The target is a DUF4219 domain-containing protein from Araneus ventricosus.

Target sequence: MAESQARIEMLNKRNFEIWKLQMEAVLIKNDRFTYLSEVAPPPEPKEAYGSWKIEDSKTKADLILCIQPIELNLVKYCLTAKDMWETLESTYLSKGPARKTNLLKSLL

Starting binder sequence: SELVKEFMKELRGLLEYAVFRNIPIALEFALNETIDLDPKAAEKIIKAAIKKVEDAGDDSEEAKKILKILKKYLERAKKVVKAEEEAN

Modelled complex:
Amino acid sequence: MAESQARIEMLNKRNFEIWKLQMEAVLIKNDRFTYLSEVAPPPEPKEAYGSWKIEDSKTKADLILCIQPIELNLVKYCLTAKDMWETLESTYLSKGPARKTNLLKSLL
Amino acid sequence: SELVKEFMKELRGLLEYAVFRNIPIALEFALNETIDLDPKAAEKIIKAAIKKVEDAGDDSEEAKKILKILKKYLERAKKVVKAEEEAN
């Protein structure tokens, strides 16, 4: 499946900065990067919401596959890929070195 | 529909991965998504997963937790299927 083409280290407490860069690249390649920041559309009409929900869920699945099991508790209750991403950023950016990642992201 | 079929295949893979690696959070994610996507298919997939786990005969606490989660979601899948049939 697609996993054989995307090989990134699973997220742990020490690799957030490089993991984020690699994860973003994988999602860009798969045309799902926008789901990390996209606000959920209204539940109606159901067809548009349903299509969005599938892509959002695929994005969540991609993230889950790249997170070490012990870290998955952080995103256990997140509803969307955007929520998961924001939770991961807030968790790891609150620890000194992670703040440089925001500055680098704004330069790219 | 092709999108749905492709994602269902991915979800079956994630479910099997979560069972094999004993990852409850990933298992519950895969189970919830499978039920949302196709409750009738989910019921069949979950029954097969339960049989596999039971046939393995693993008495560990990790395996018991996985089995408990699978059985919980089987009952949820059955309720969703019934509710959808009554709505039609």
């Amino acid at each position: 499946m697609a996993e054989s083409q995307a090989r990134i280290e699973m997220l742990n407490k020490r690799n957030f900065e490089i993991w984020k860069l690699q994860m973003e690249a994988v999602l860009i390649k798969n045309d799902r990067f926008t789901y990390l920041s996209e606000v959920a559309p209204p539940p109606e009409p159901k067809e548009a919401y349903g299509s969005w929900k599938i892509e959002d869920s695929k994005t969540k699945a991609d993230l889950i596959l790249c997170i070490q099991p012990i870290e998955l508790n952080l995103v256990k209750y997140c509803l969307t890929a955007k929520d998961m991403w924001e939770t991961l950023e807030s968790t790891y950016l609150s620890k000194g070195p992670a703040r440089k990642t925001n500055l680098l992201k704004s330069l790219l | 529909s092709e999108l749905v079929k492709e994602f269902m295949k991915e979800l079956r893979g994630l479910l099997e991965y979560a069972v094999f690696r004993n990852i409850p959070i990933a298992l519950e994610f895969a189970l919830n998504e499978t039920i949302d996507l196709d409750p009738k298919a989910a019921e069949k997939i979950i029954k097969a997963a339960i049989k596999k786990v039971e046939d393995a005969g693993d008495d560990s606490e990790e395996a018991k937790k996985i089995l408990k989660i699978l059985k919980k979601y089987l009952e949820r899948a059955k309720k969703v299927v019934k509710a959808e049939e009554e709505a039609n």

Every structure and binding effect described here is computed rather than measured.

## Aspartate at 25

Does I25D push the binder's predicted affinity up or down? Down, by a long way. In the binder's second helix, I25 rests against target L72, N73 and K76, but the variant has no reliable modelled pose. A short, charged aspartate probably cannot replace that nonpolar packing, even with a lysine nearby. The starting design remains the template.

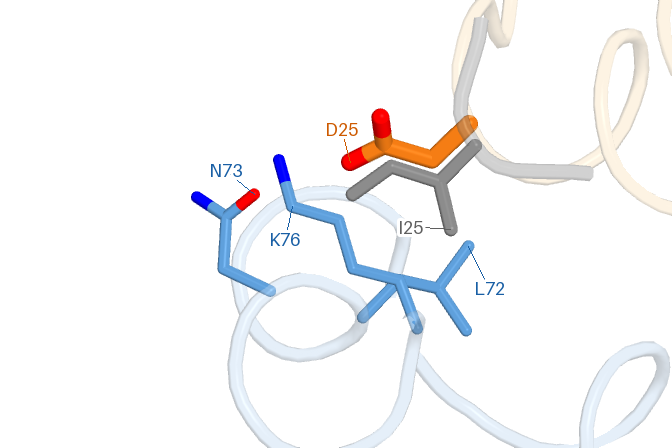
I25D beside target L72, N73 and K76, with the old side chain in gray, the new one in orange and the target in blue. Only one of the repeated predictions is pictured each time, with dashes for its possible hydrogen bonds; the text goes by what most predictions agree on, which may be fewer bonds.

## Positions 29 and 37

Is F29I with L37M an upgrade? No, a large predicted downgrade. In the template's second helix, F29 lies against target K60, A61 and I64, while L37 meets target I54. The variant cannot be placed confidently. Losing the broad aromatic ring may be responsible, though L37M could contribute.

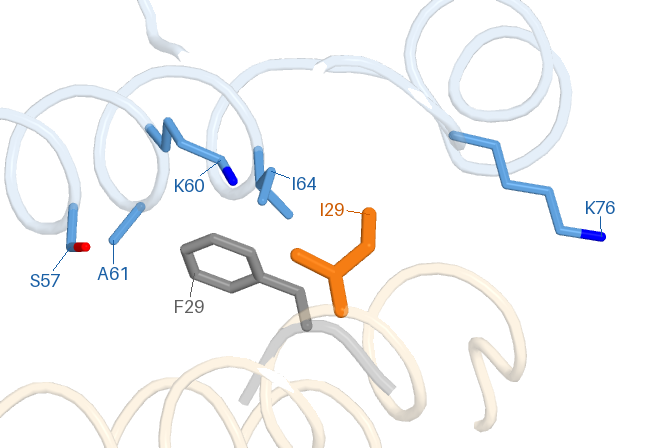
F29I with target S57, K60, A61, I64 and K76.

## Positions 33 and 36

Could E33Q with D36Y cost the binder some of its grip? Yes, the predicted grip loosens sharply. Binder E33 forms salt bridges with target K53 and K60 and a hydrogen bond with S57, and D36 also pairs with K53. Removing both negative charges plausibly hurts beside these lysines, but no dependable pose emerges to check this.

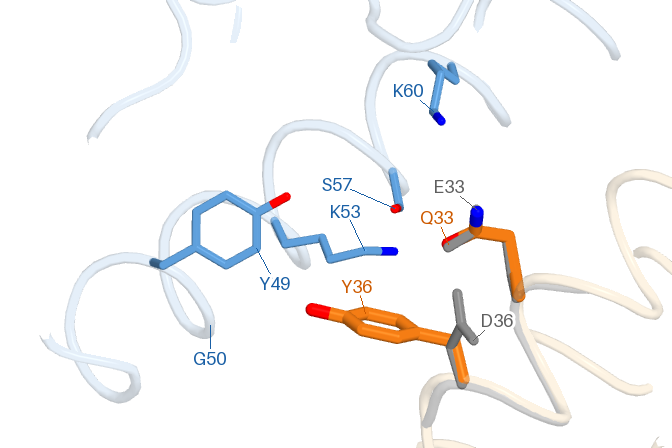
E33Q and D36Y, laid onto the template's pose, near target K53, S57 and K60.

## Positions 4 and 25

Which way do V4I and I25M move the predicted affinity? Far down. Binder position 4 only grazes target I54 before and after. M25 keeps the contact with target K76 but loses L72 and N73, suggesting that flexible methionine fits less snugly than branched isoleucine, although the pairing leaves the cause uncertain.

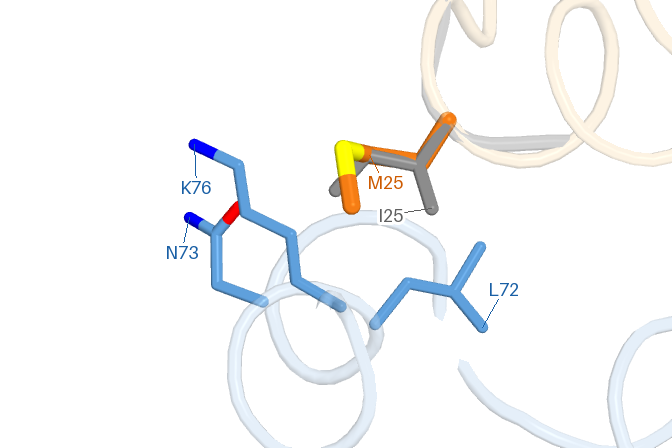
I25M with target L72, N73 and K76.

## Tryptophan at 29

Is F29W an improvement? No, it is predicted to be much worse. The binder's phenylalanine sits against target K60, A61 and I64, whereas the tryptophan variant finds no convincing pose. Being aromatic is apparently not enough, and the larger double ring may not fit.

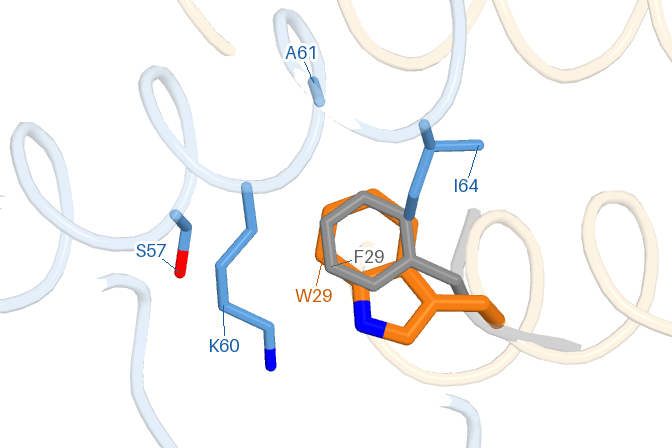
F29W with target S57, K60, A61 and I64.

## Positions 3 and 29

Could L3F with F29W weaken the binder's hold? Yes, the modelled hold is far weaker. L3, in the binder's first helix, normally leans on target I54, but again the pose is uncertain. F29W does similar damage alone, so we learn only that L3F does not rescue it.

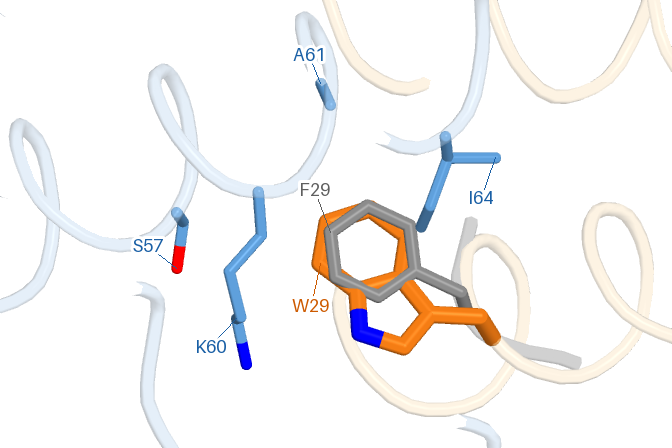
F29W with target S57, K60, A61 and I64.

## Valine at 26

Would you expect A26V to raise or lower affinity? The prediction drops steeply. Binder A26 just brushes target I64 and L72. Valine presses against I64, but neighboring binder I25 loses target N73 and K76. The extra bulk seems to buy one contact by displacing others.

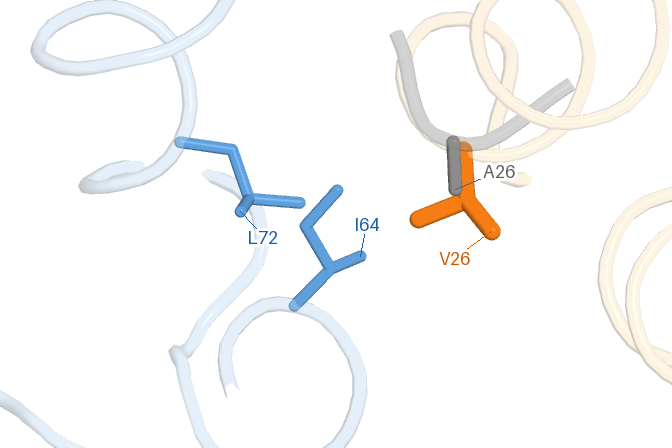
A26V with target I64 and L72.

## Positions 36 and 38

Is D36E with D38E an upgrade? Yes, a predicted upgrade. Both substitutions keep the negative charge and add one carbon. Binder position 36 goes from a salt bridge with target K53 to a glancing touch, while loop position 38 has no lasting target contact either way. These contacts don't explain the gain, and neither substitution can take sole credit. This variant becomes the template.

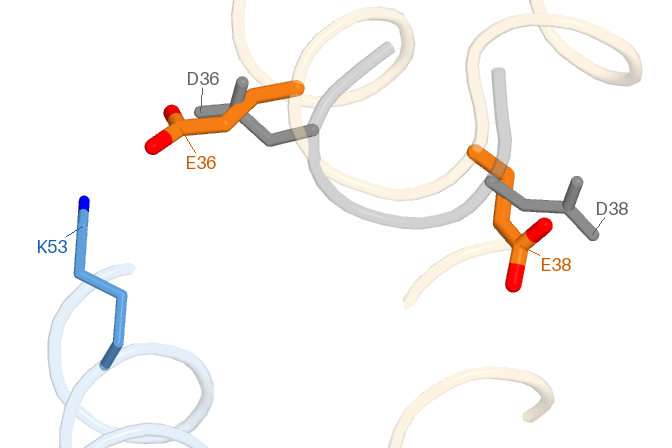
D36E and D38E with target K53.

## Positions 7 and 29

Could F7Q with F29V loosen the grip? Yes, severely, according to the prediction. F7, in the binder's first helix, covers target I54, S57 and K58, and F29 covers K60, A61 and I64. Swapping them for polar glutamine and small valine leaves no trustworthy pose, probably because so much nonpolar surface disappears at once.

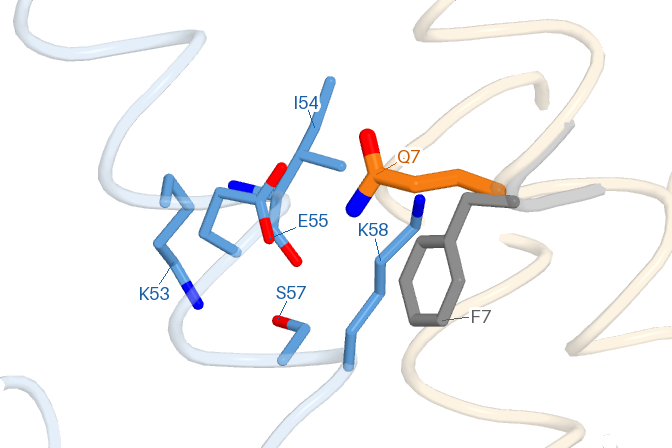
F7Q, laid onto the template's pose, near target I54, S57 and K58.

## Methionine at 14

Does L14M send the computed affinity up or down? Up. In the current template, L14 of the first helix contacts only target L65. M14 keeps that contact and also reaches A61 and I64. Its longer, unbranched chain seems to settle across this hydrophobic patch more fully. L14M joins D36E and D38E in the template.

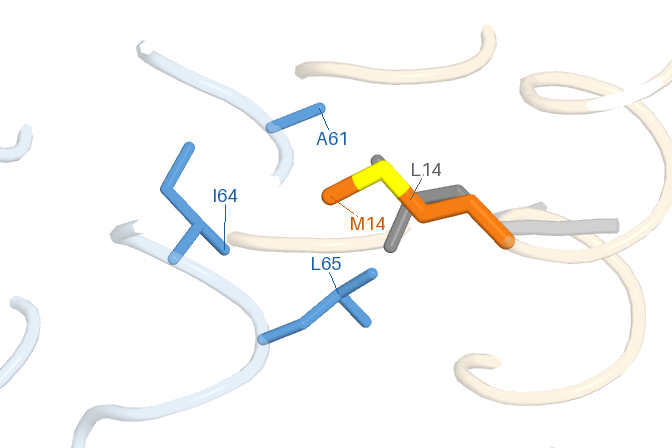
L14M with target A61, I64 and L65.

## Methionine at 33

Is E33M a step forward? No, a big predicted step back. The template's E33 hydrogen-bonds to target S57, whereas methionine merely lies against it. The salt bridge between binder E10 and target K58 also disappears. The serine's hydroxyl likely favors a good hydrogen-bond acceptor over a greasy neighbor.

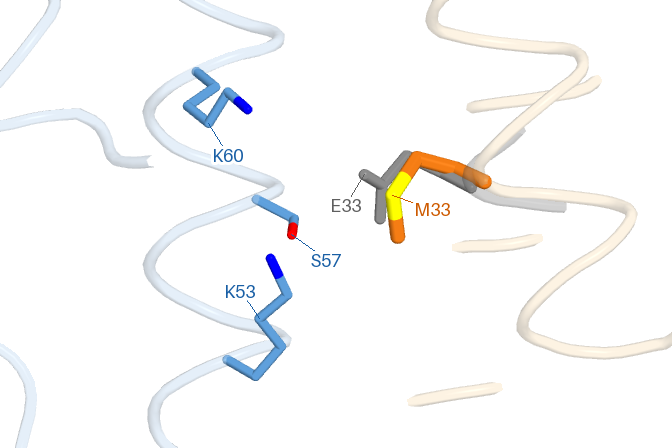
E33M with target K53, S57 and K60.

## Positions 33 and 69

Could E33V with I69L cost the binder some grip? Yes, the predicted grip is much looser. V33 cannot hydrogen-bond to target S57 and scarcely reaches it. Binder L3 and F7 also lose target I54, and E10 loses K58. Position 69, in the binder's fourth helix, makes no steady target contact, so E33V is the likelier cause, though it is not isolated here.

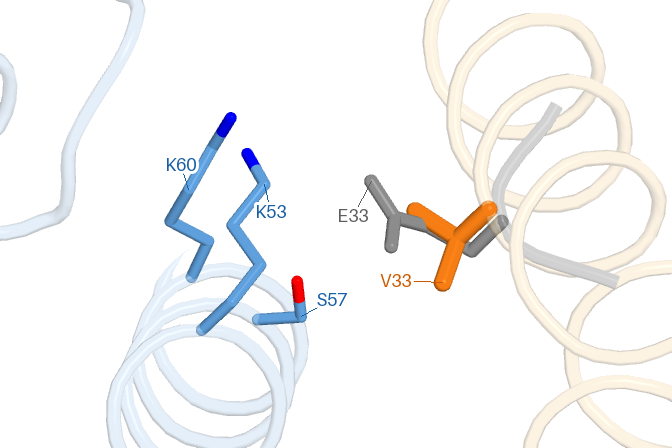
E33V with target K53, S57 and K60.

## Positions 3 and 26

What is your guess for L3E with A26M, up or down? Predicted affinity goes down. Binder E3 trades packing on target I54 for a salt bridge with K58, but sits near the like-charged E55. M26, where alanine hardly met target I64, now contacts I64 and L65. Meanwhile binder F7 loses target I54, E10 loses K58 and Y17 loses L65, which may outweigh the gains.

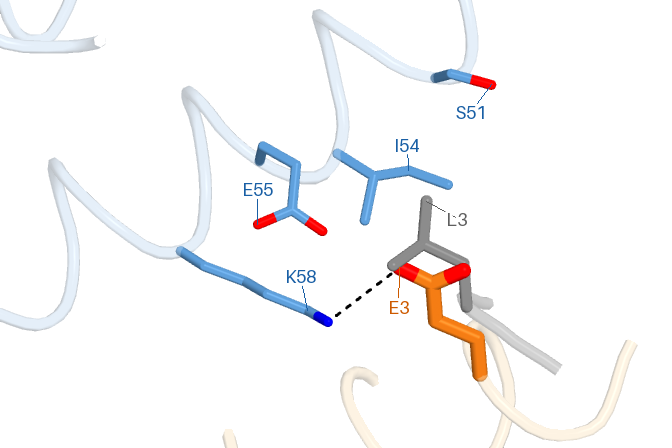
L3E with target S51, I54, E55 and K58.

## Methionine at 26

Is A26M alone an upgrade? No, a predicted downgrade. M26 again reaches target I64 and L65, and binder F7, E10 and Y17 lose the same contacts, so those losses do not require L3E. As with valine, a larger side chain here appears to push other binder residues out of place.

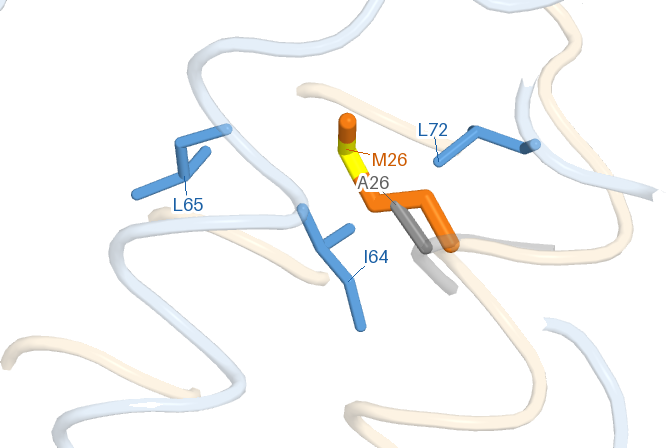
A26M with target I64, L65 and L72.

## Positions 26 and 33

Could A26M with E33V weaken the hold on the target? Yes, the computed hold weakens greatly. The variant replaces both the binder's small alanine beside target I64 and its hydrogen-bond partner for S57, and has no credible pose. It fares worse than A26M alone, suggesting that E33V adds harm of its own.

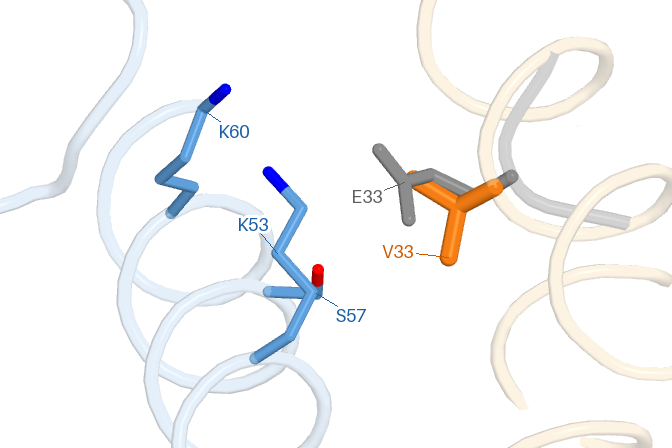
E33V with target K53, S57 and K60.

## Positions 25 and 72

Do I25P and K72D tip the predicted affinity up or down? Well down. Binder P25 keeps target L72 but loses N73 and K76. Proline has less reach than isoleucine and can distort a helix. Binder position 72, in the fourth helix, has no steady target contact, though reversing its charge could matter indirectly.

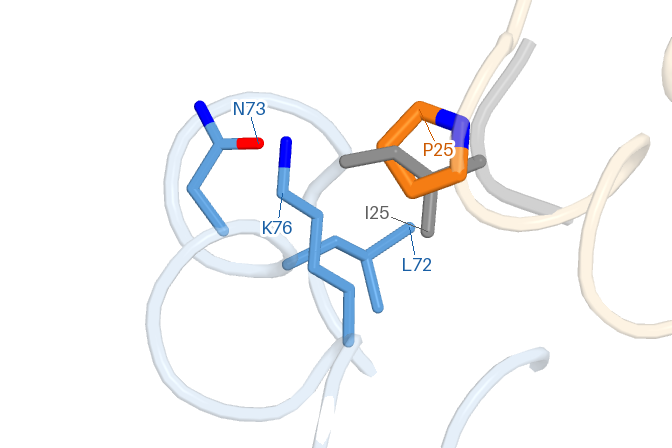
I25P with target L72, N73 and K76.

## What this target wants

The best design carries L14M, D36E and D38E, and is predicted to bind far better than the start.

Final binder sequence: SELVKEFMKELRGMLEYAVFRNIPIALEFALNETIELEPKAAEKIIKAAIKKVEDAGDDSEEAKKILKILKKYLERAKKVVKAEEEAN

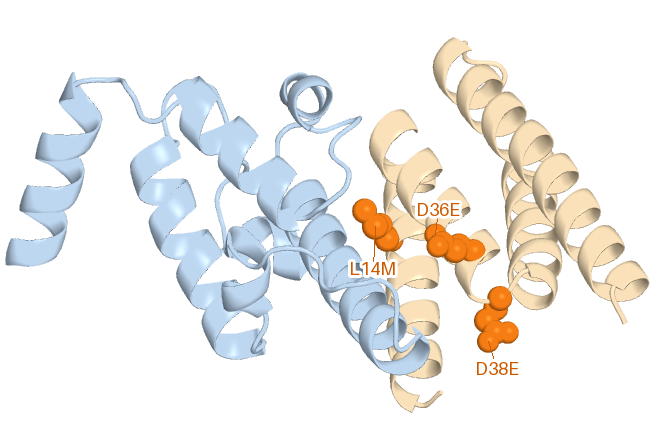
The final complex, with the target in pale blue, the binder in pale orange and side chains that differ from the start as orange spheres.

The predictions favor closely fitted nonpolar side chains along the target helix running from I54 to L65. Binder L3, F7 and L37 gather around target I54, F29 covers K60, A61 and I64, and methionine at 14 spans A61, I64 and L65, with Y17 alongside on L65. Farther along, binder I23 meets target P69, and isoleucine at 25 covers L72, N73 and K76 better than any replacement tried. Several of these positions were never varied alone, so their preferences are less certain.

Acidic residues complete the modelled interface: binder E6 and E10 pair with target K58, and E33 hydrogen-bonds to S57. Glutamates at 36 and 38 are favored as a pair, for reasons the contacts leave open.

The predictions argue against enlarging binder A26, swapping F29 for a bigger or smaller side chain, replacing I25, or making position 33 nonpolar. A new contact with this target seems to help only when the existing ones survive it.